# A nanobody against UPF0102 protein A2X78_03900

The target is UPF0102 protein A2X78_03900, from Gammaproteobacteria: MRQNNQRFLGQLAEKAAAAYLQKQGLKLLSANYNCKMGEIDIIMQQGEIYVFVEVRYREGDDCGSSLESVTRAKQNKIIRAAKFYLLENNLYDKKICRFDVVSSKPYAKDSEILWIKDAFWVKY

The starting nanobody, numbered sequentially along its chain, is: QVQLQESGGGLVQAGSSLRLACAATGSIDSIYANGWYRQAPGKQRGMVAIINSDGRTLYADSVKGRFTISRDNAKNTVYLQMNSLKPEDTATYYCHALIRSRTEDGVIWTIYWGQGTQVTVSS

The predicted pose of the binder on its target:
């Protein structure tokens, strides 16, 4: 019961995040990308830059905690999935990429969206 | 372009019922989800009920068992049946739609909101 409600709300928050990012000029390439290395909520393109987006659902939450809630383990899974996406599409080492976090709500208004560009990055 | 038109609000006594309707018109590709939010003066906007294209529903705890959301896909209209109304239900009720549009460049998600309809419940 509770798990199904959270998945449903999360999907709506993801769509609200996508809608917001598209209004900011980004092109949607993929939603809910899954591969053997992990999952990516949204993959966008801003000009030549590939943007991998993690969406955090926060009902009534302040924006200050969103970055801290993406653990290093989660970041690493996202990075591995992004590498797989880039390799799969012959883009690895050819395109600049970026990892963003968006804090969103179901049916969020623009003022309720927090977009943190370059929220985390690949470590060597 | 999509326009959402709410109707059915009004002034009623506690214990009464009302049925809100929200009709969607315009260039509608695919409605992914519809819902209702409400806002009372001095309060934040709160979710009331949501229905997705698969018919799954979600209700705020404060309205569960009293309100029912439903959709008529042929009319692109979503309804909120509100029974056993309480003064605490007094608010402006806004419908919303999450629309999926296909373009040459891919899929675009857009959120539309109605202008709101007032529901006032007197004791």
């Amino acid at each position: 019961m509770r798990q199904n409600n959270q998945r449903f709300l999360g999907q709506l928050a993801e769509k609200a995040a996508a809608a917001y990012l598209q209004k900011q000029g980004l092109k949607l390439l993929s939603a809910n990308y899954n591969c053997k290395m992990g999952e990516i909520d949204i993959i966008m393109q801003q000009g030549e830059i590939y943007v991998f987006v993690e969406v955090r659902y926060r009902e009534g939450d302040d924006c200050g905690s969103s970055l801290e809630s993406v653990t290093r383990a989660k970041q690493n899974k996202i990075i591995r999935a992004a590498k797989f996406y880039l390799l799969e599409n012959n883009l690895y080492d050819k395109k600049i990429c970026r990892f963003d976090v968006v804090s969103s709500k179901p049916y969020a208004k623009d003022s309720e969206i927090l977009w943190i560009k370059d929220a985390f990055w690949v470590k060597y | 372009q999509v326009q959402l038109q709410e109707s059915g609000g009004g002034l009623v006594q506690a214990g009464s019922s009302l049925r809100l309707a929200c009709a969607a018109t315009g260039s509608i590709d695919s409605i992914y989800a519809n819902g209702w939010y409400r806002q009372a003066p001095g309060k934040q906007r709160g979710m009331v009920a949501i229905i997705n294209s698969d018919g799954r529903t979600l209700y705020a705890d404060s309205v569960k068992g009293r309100f029912t959301i439903s959709r008529d896909n042929a009319k692109n209209t979503v309804y909120l049946q509100m029974n056993s109304l309480k003064p605490e239900d007094t608010a402006t009720y806004y419908c919303h739609a999450l629309i999926r549009s296909r373009t040459e460049d891919g899929v675009i998600w857009t959120i539309y909101w109605g202008q709101g309809t007032q529901v006032t419940v007197s004791s």

All structures and effects on binding described here are computed rather than measured.

## The CDR loops and the target's helical face

Trial 1 combines Tyr32Phe in CDR1 with Ser101Asp in CDR3, and predicted affinity falls sharply. Binder Tyr32 originally rests against target Leu12 and Lys15, while Ser101 has no steady partner. The variant cannot be placed reliably on the target, and either the lost hydroxyl or the added negative charge could be responsible.

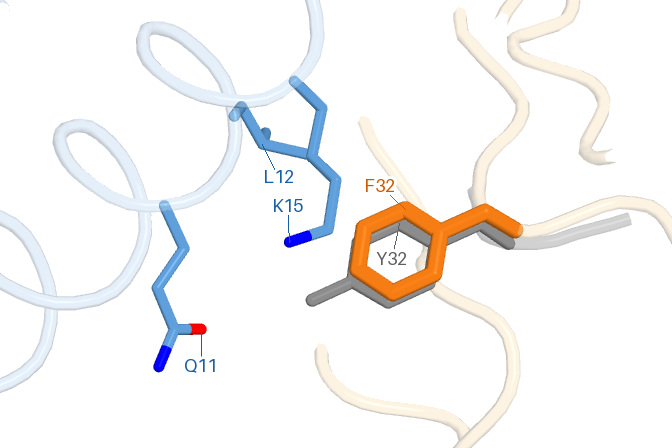
Tyr32Phe beside target Gln11, Leu12 and Lys15, with the old side chain gray, the new one orange and target residues blue. Dashes in these pictures mark polar contacts in a single prediction; a bond that most other predictions lack is treated as absent in the text.

In trial 2, Asn52Val in CDR2 and Val107Ala in CDR3 make the modelled interaction much weaker. Beforehand, binder Asn52 touches target Phe8, and the backbone of binder Val107 hydrogen-bonds to target Gln22. Alanine could in principle keep that bond, but no dependable complex emerges to show which mutation does the harm.

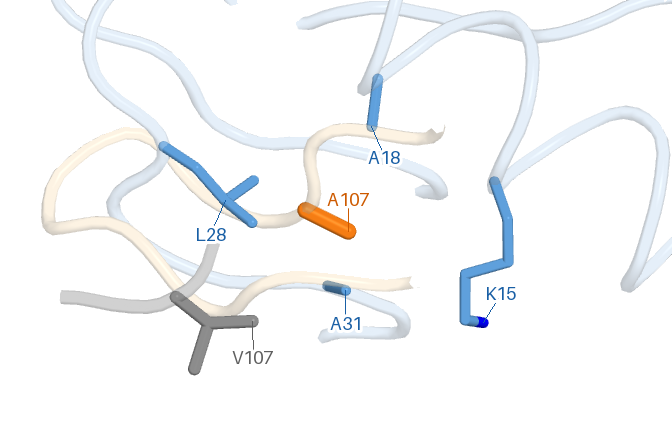
Val107Ala, overlaid on the earlier pose, near target Lys15, Ala18 and Leu28.

With Leu58His and Trp109Glu, the design in trial 3 is expected to be a far weaker binder. Binder Leu58 lies against target Asn5, Phe8 and Leu9, and binder Trp109 covers target Lys15 and Ala19. Both mutations put polar groups in place of hydrophobic surface, a plausible cost, although the new contacts are uncertain.

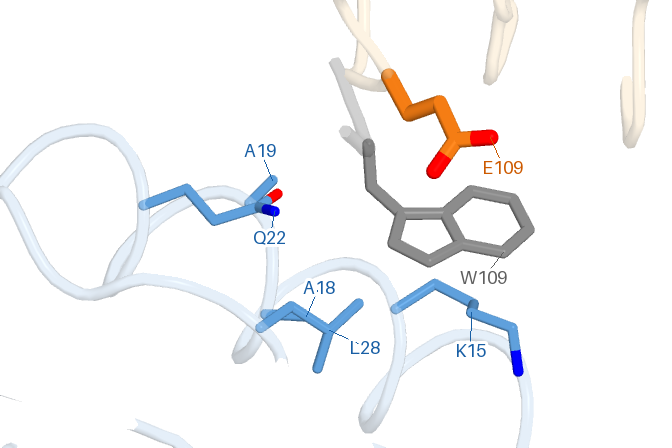
Trp109Glu, overlaid on the earlier pose, with target Lys15, Ala19 and Gln22.

Trial 4 introduces Leu58Ile and Val107Ile, and predicted affinity rises. Binder Ile58 still meets target Asn5, Phe8 and Leu9, and binder Ile107 keeps the backbone hydrogen bond to target Gln22. Since the partners are unchanged, the gain may come from a subtler fit of shape. Both mutations enter the working design.

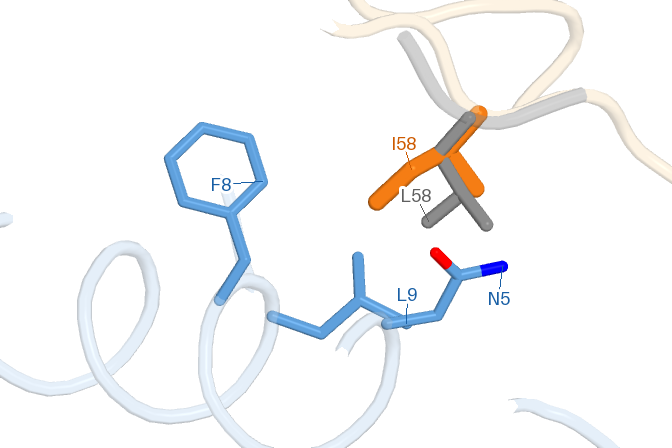
Leu58Ile with target Asn5, Phe8 and Leu9.

## Around target Tyr107 and Gln22

Ala33Lys and Gly35Lys, both in CDR1, give a variant in trial 5 that is predicted to bind much more weakly. Binder Ala33 hydrogen-bonds through its backbone to target Tyr107, whereas Gly35 makes no lasting contact. The variant has no reliable placement, perhaps because long, charged side chains do not fit where such small residues sit.

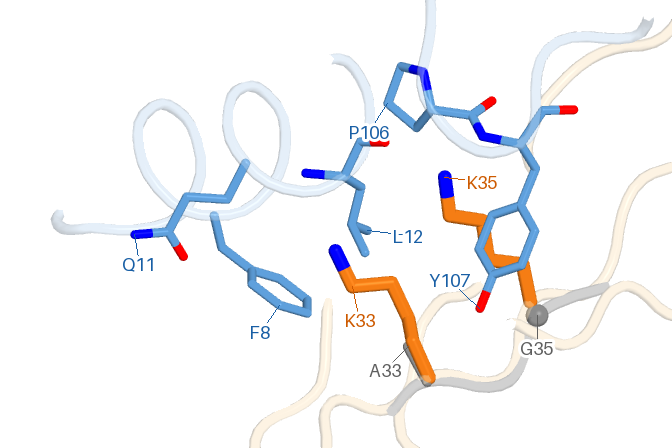
Ala33Lys and Gly35Lys, overlaid on the earlier pose, near target Phe8, Leu12, Pro106 and Tyr107.

Trial 6 makes the CDR3 mutation Ile108Arg, and the modelled interaction gets stronger. Arginine lies against target Gln22 as isoleucine does, and binder Asp105 regains a contact with target Lys27 seen in the starting design. A long side chain with a polar tip may suit the glutamine better than a purely hydrophobic one. The working design keeps Arg108.

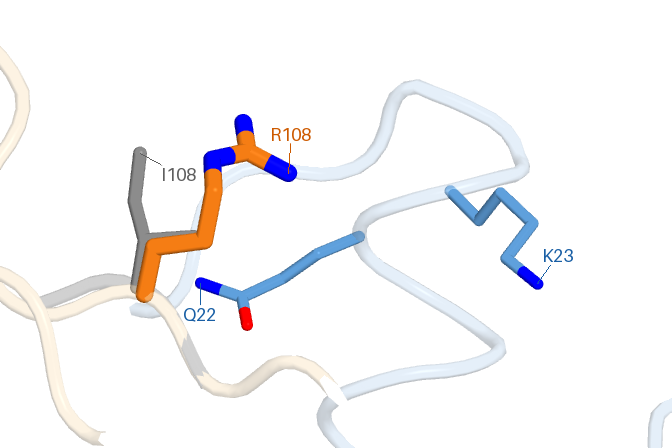
Ile108Arg beside target Gln22 and Lys23.

Predicted affinity is far lower with Ala33Glu in trial 7. The backbone bond to target Tyr107 can no longer be assessed, because the whole complex is uncertain. This mutation acts alone, which suggests that binder position 33 has little tolerance for added bulk or charge.

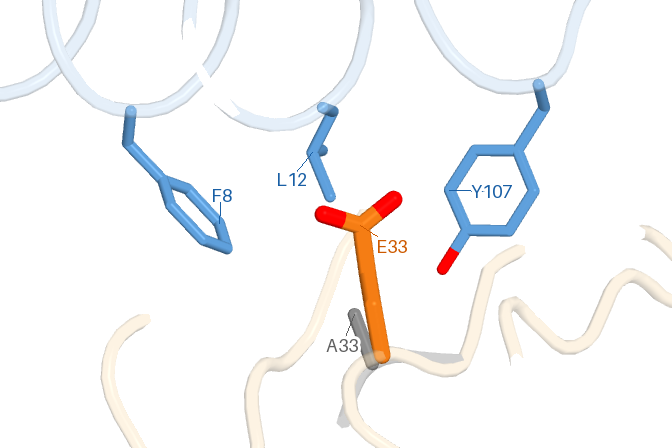
Ala33Glu, overlaid on the earlier pose, with target Phe8, Leu12 and Tyr107.

Trial 8 pairs Ala33Ile with Arg56Ile in CDR2, and predicted affinity falls steeply. In the working design, Ala33 bonds to target Tyr107, while Arg56 touches target Asn4 and hydrogen-bonds to its backbone. The variant finds no convincing position. Positive, negative and hydrophobic replacements for Ala33 all fare poorly, pointing to size, though only glutamate is tested alone.

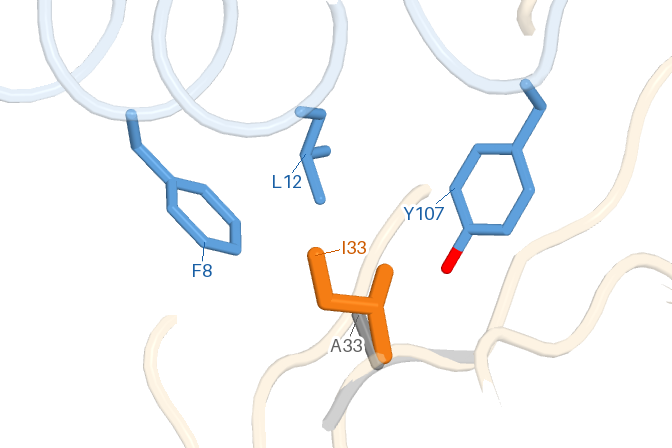
Ala33Ile, overlaid on the earlier pose, near target Phe8, Leu12 and Tyr107.

## Along the helix from target Asn4 to Gln22

The reversion Ile58Leu in trial 9 is predicted to bind more weakly. Leucine touches the same target residues, Asn5, Phe8 and Leu9, but contacts shift elsewhere. Binder Ala33 and Tyr37 lose their hydrogen bonds to target Tyr107 and Pro106, respectively, and binder Arg45 loses a salt bridge to target Glu112, while binder Ile111 gains contact with target Ala19. Isoleucine, which branches nearer the backbone, may help seat the whole nanobody.

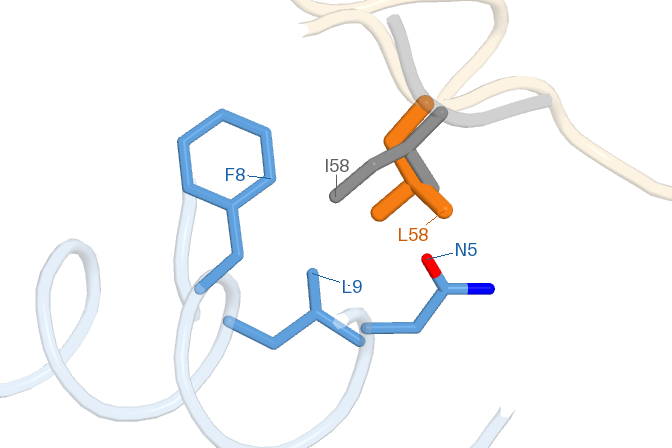
Ile58Leu against target Asn5, Phe8 and Leu9.

In trial 10, Trp109Gln makes the modelled interaction far weaker. The tryptophan lies over target Lys15 and Ala19, with its backbone bonded to target Gln22, and the variant yields no trustworthy arrangement. Glutamine is neutral, so loss of the broad indole ring is the likely cause.

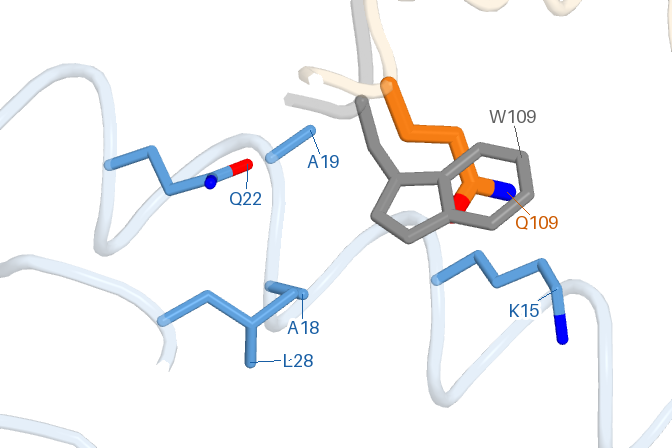
Trp109Gln, overlaid on the earlier pose, beside target Lys15, Ala19 and Gln22.

Trial 11 tests Thr110Val in CDR3, and predicted affinity is much lower. The mutation swaps a hydroxyl for a methyl group, and both side chains only graze target Ala19. The contacts do not explain so large an effect.

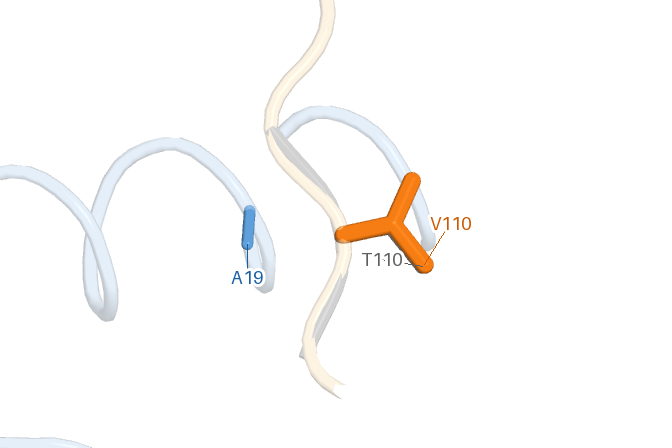
Thr110Val near target Ala19.

With Arg56Ile alone, the design in trial 12 is expected to be a weaker binder. Arginine reaches target Asn4 and hydrogen-bonds to its backbone, whereas isoleucine makes no consistent contact. It is probably too short for this polar site, and its side chain cannot donate a hydrogen bond.

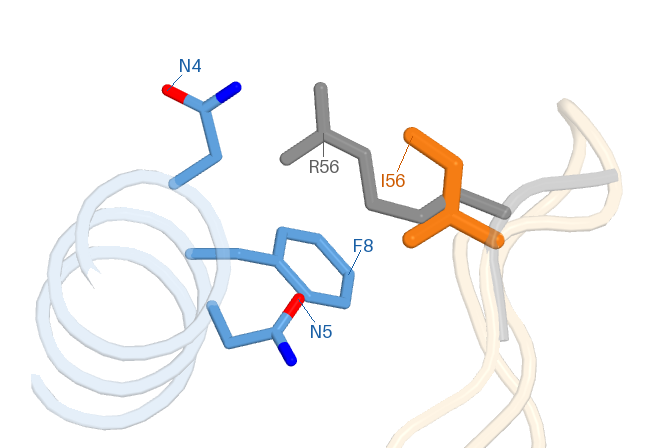
Arg56Ile with target Asn4, Asn5 and Phe8.

Trial 13 brings Leu98Ala and Arg108Tyr into CDR3, and predicted affinity falls a long way. Binder Leu98 sits against target Lys15 and Tyr107, and binder Arg108 against target Gln22. Trimming the leucine could leave a gap, but the new geometry is uncertain and the tyrosine may share the blame.

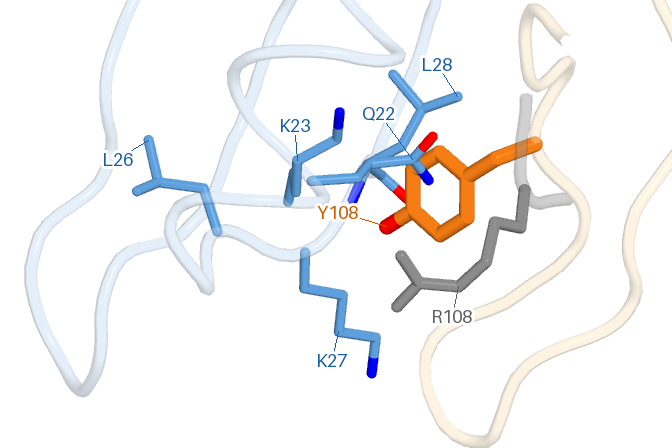
Arg108Tyr, overlaid on the earlier pose, near target Gln22, Lys23 and Lys27.

Carrying Tyr32Arg and Arg108Tyr, the variant in trial 14 is predicted to bind far more weakly. It gives up the ring that meets target Leu12 and Lys15 and the arginine beside target Gln22, and it settles into no clear pose. Repulsion between binder Arg32 and target Lys15 is possible, but Arg108Tyr could account for both this result and the previous one.

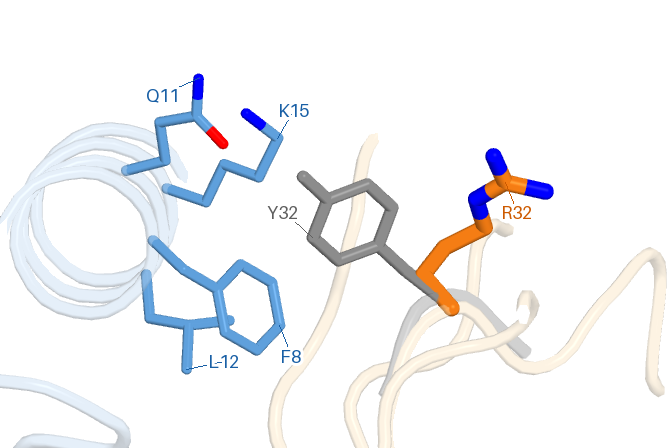
Tyr32Arg, overlaid on the earlier pose, with target Phe8, Gln11, Leu12 and Lys15.

## The CDR2 edge and the CDR3 contacts

Trial 15 combines Arg56Tyr in CDR2 with His96Trp in CDR3, and the design is predicted to bind more tightly. Binder Tyr56 still touches target Asn4, adds contact with target Phe8, and replaces arginine's hydrogen bond with bonds to the backbone and side chain of target Asn5. Binder Trp96 offers target Tyr107 a larger ring than histidine does.

Elsewhere, binder Tyr37 moves its hydrogen bond from target Pro106 to target Lys109, and binder Arg45 comes against target Tyr107, which loses its bonds to the backbone of binder Ala33 and Asn34. Broader aromatic packing may explain the gain, but neither mutation can take the credit alone. Both join the working design.

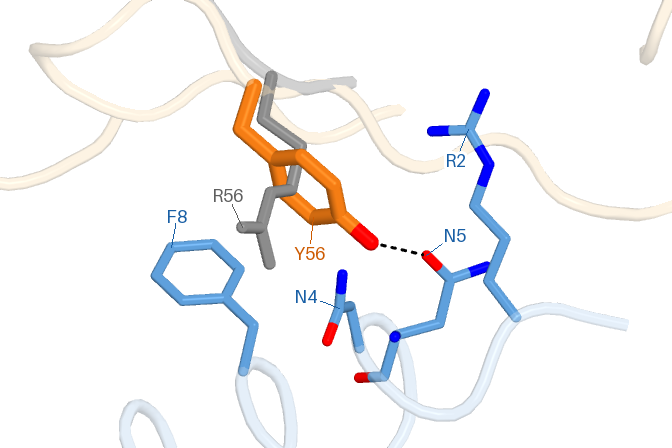
Arg56Tyr among target Arg2, Asn4, Asn5 and Phe8.

After Trp109Arg in trial 16, predicted affinity is far lower. The nanobody adopts a different pose, in which position 109 leaves target Lys15, Ala19 and Gln22. The arginine instead hydrogen-bonds to target Leu67, Ser69 and Ala119, close to the like charge of target Arg56. This supports the inference that the tryptophan anchors CDR3 on the helix.

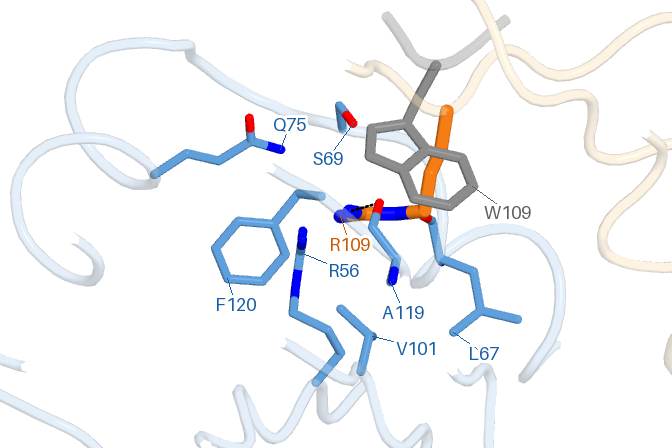
Trp109Arg, with the earlier binder overlaid on the variant's pose, near target Arg56, Leu67, Ser69 and Ala119.

Trial 17 makes Ile50Val and Tyr56Asp in CDR2, and the modelled interaction gets weaker. Binder Val50 retains target Phe8 but no longer reaches target Leu12, and Asp56 keeps none of the tyrosine's contacts. Binder Arg45 also parts from target Tyr107, and binder Asp105 from target Lys27. Both new side chains are shorter, so lost reach at either position could explain the decline.

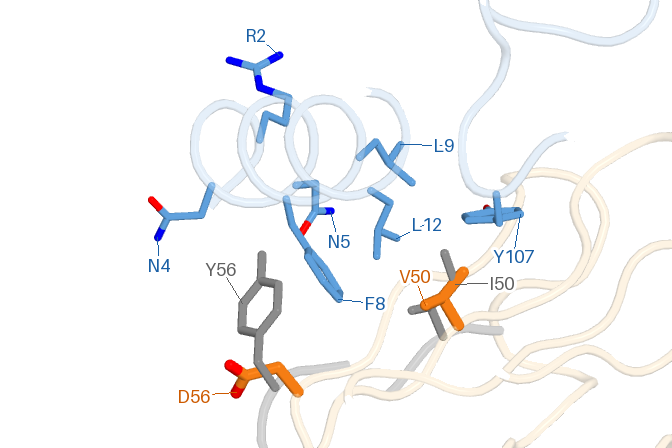
Ile50Val and Tyr56Asp with target Asn4, Asn5, Phe8 and Leu12.

## The interface as a whole

The best design is that of trial 15, carrying Arg56Tyr, Leu58Ile, His96Trp, Val107Ile and Ile108Arg. It is expected to be a much stronger binder than the starting nanobody, and its complex is modelled with confidence.

Its sequence is: QVQLQESGGGLVQAGSSLRLACAATGSIDSIYANGWYRQAPGKQRGMVAIINSDGYTIYADSVKGRFTISRDNAKNTVYLQMNSLKPEDTATYYCWALIRSRTEDGIRWTIYWGQGTQVTVSS

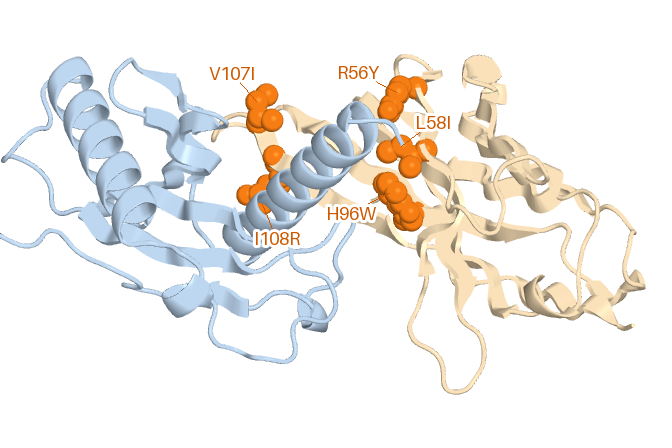
The final complex, with the target pale blue, the binder pale orange and side chains that differ from the start as orange spheres.

The predictions favor a binder that covers the target's helical face with hydrophobic and aromatic side chains. Binder Tyr32, Ile50 and Ile58 cover the patch formed by target Phe8, Leu9 and Leu12, with isoleucine preferred to leucine at 58. Binder Leu98 and Trp109 meet target Lys15, and the tryptophan extends over target Ala19. Target Tyr107 is enclosed by binder Trp96 and Ile111, together with framework residues including Tyr37 and Arg45. At the polar ends of the site, long side chains with polar tips are favored: tyrosine or arginine at binder position 56 near target Asn4, and arginine at 108 beside target Gln22.

The predictions argue against enlarging binder Ala33, replacing Trp109 with a polar or charged residue, shortening the side chain at 56, or changing Thr110 to valine. Replacements of binder Tyr32, Ile50, Asn52 and Leu98, and tyrosine at 108, also look unfavorable, though that evidence comes only from paired mutations.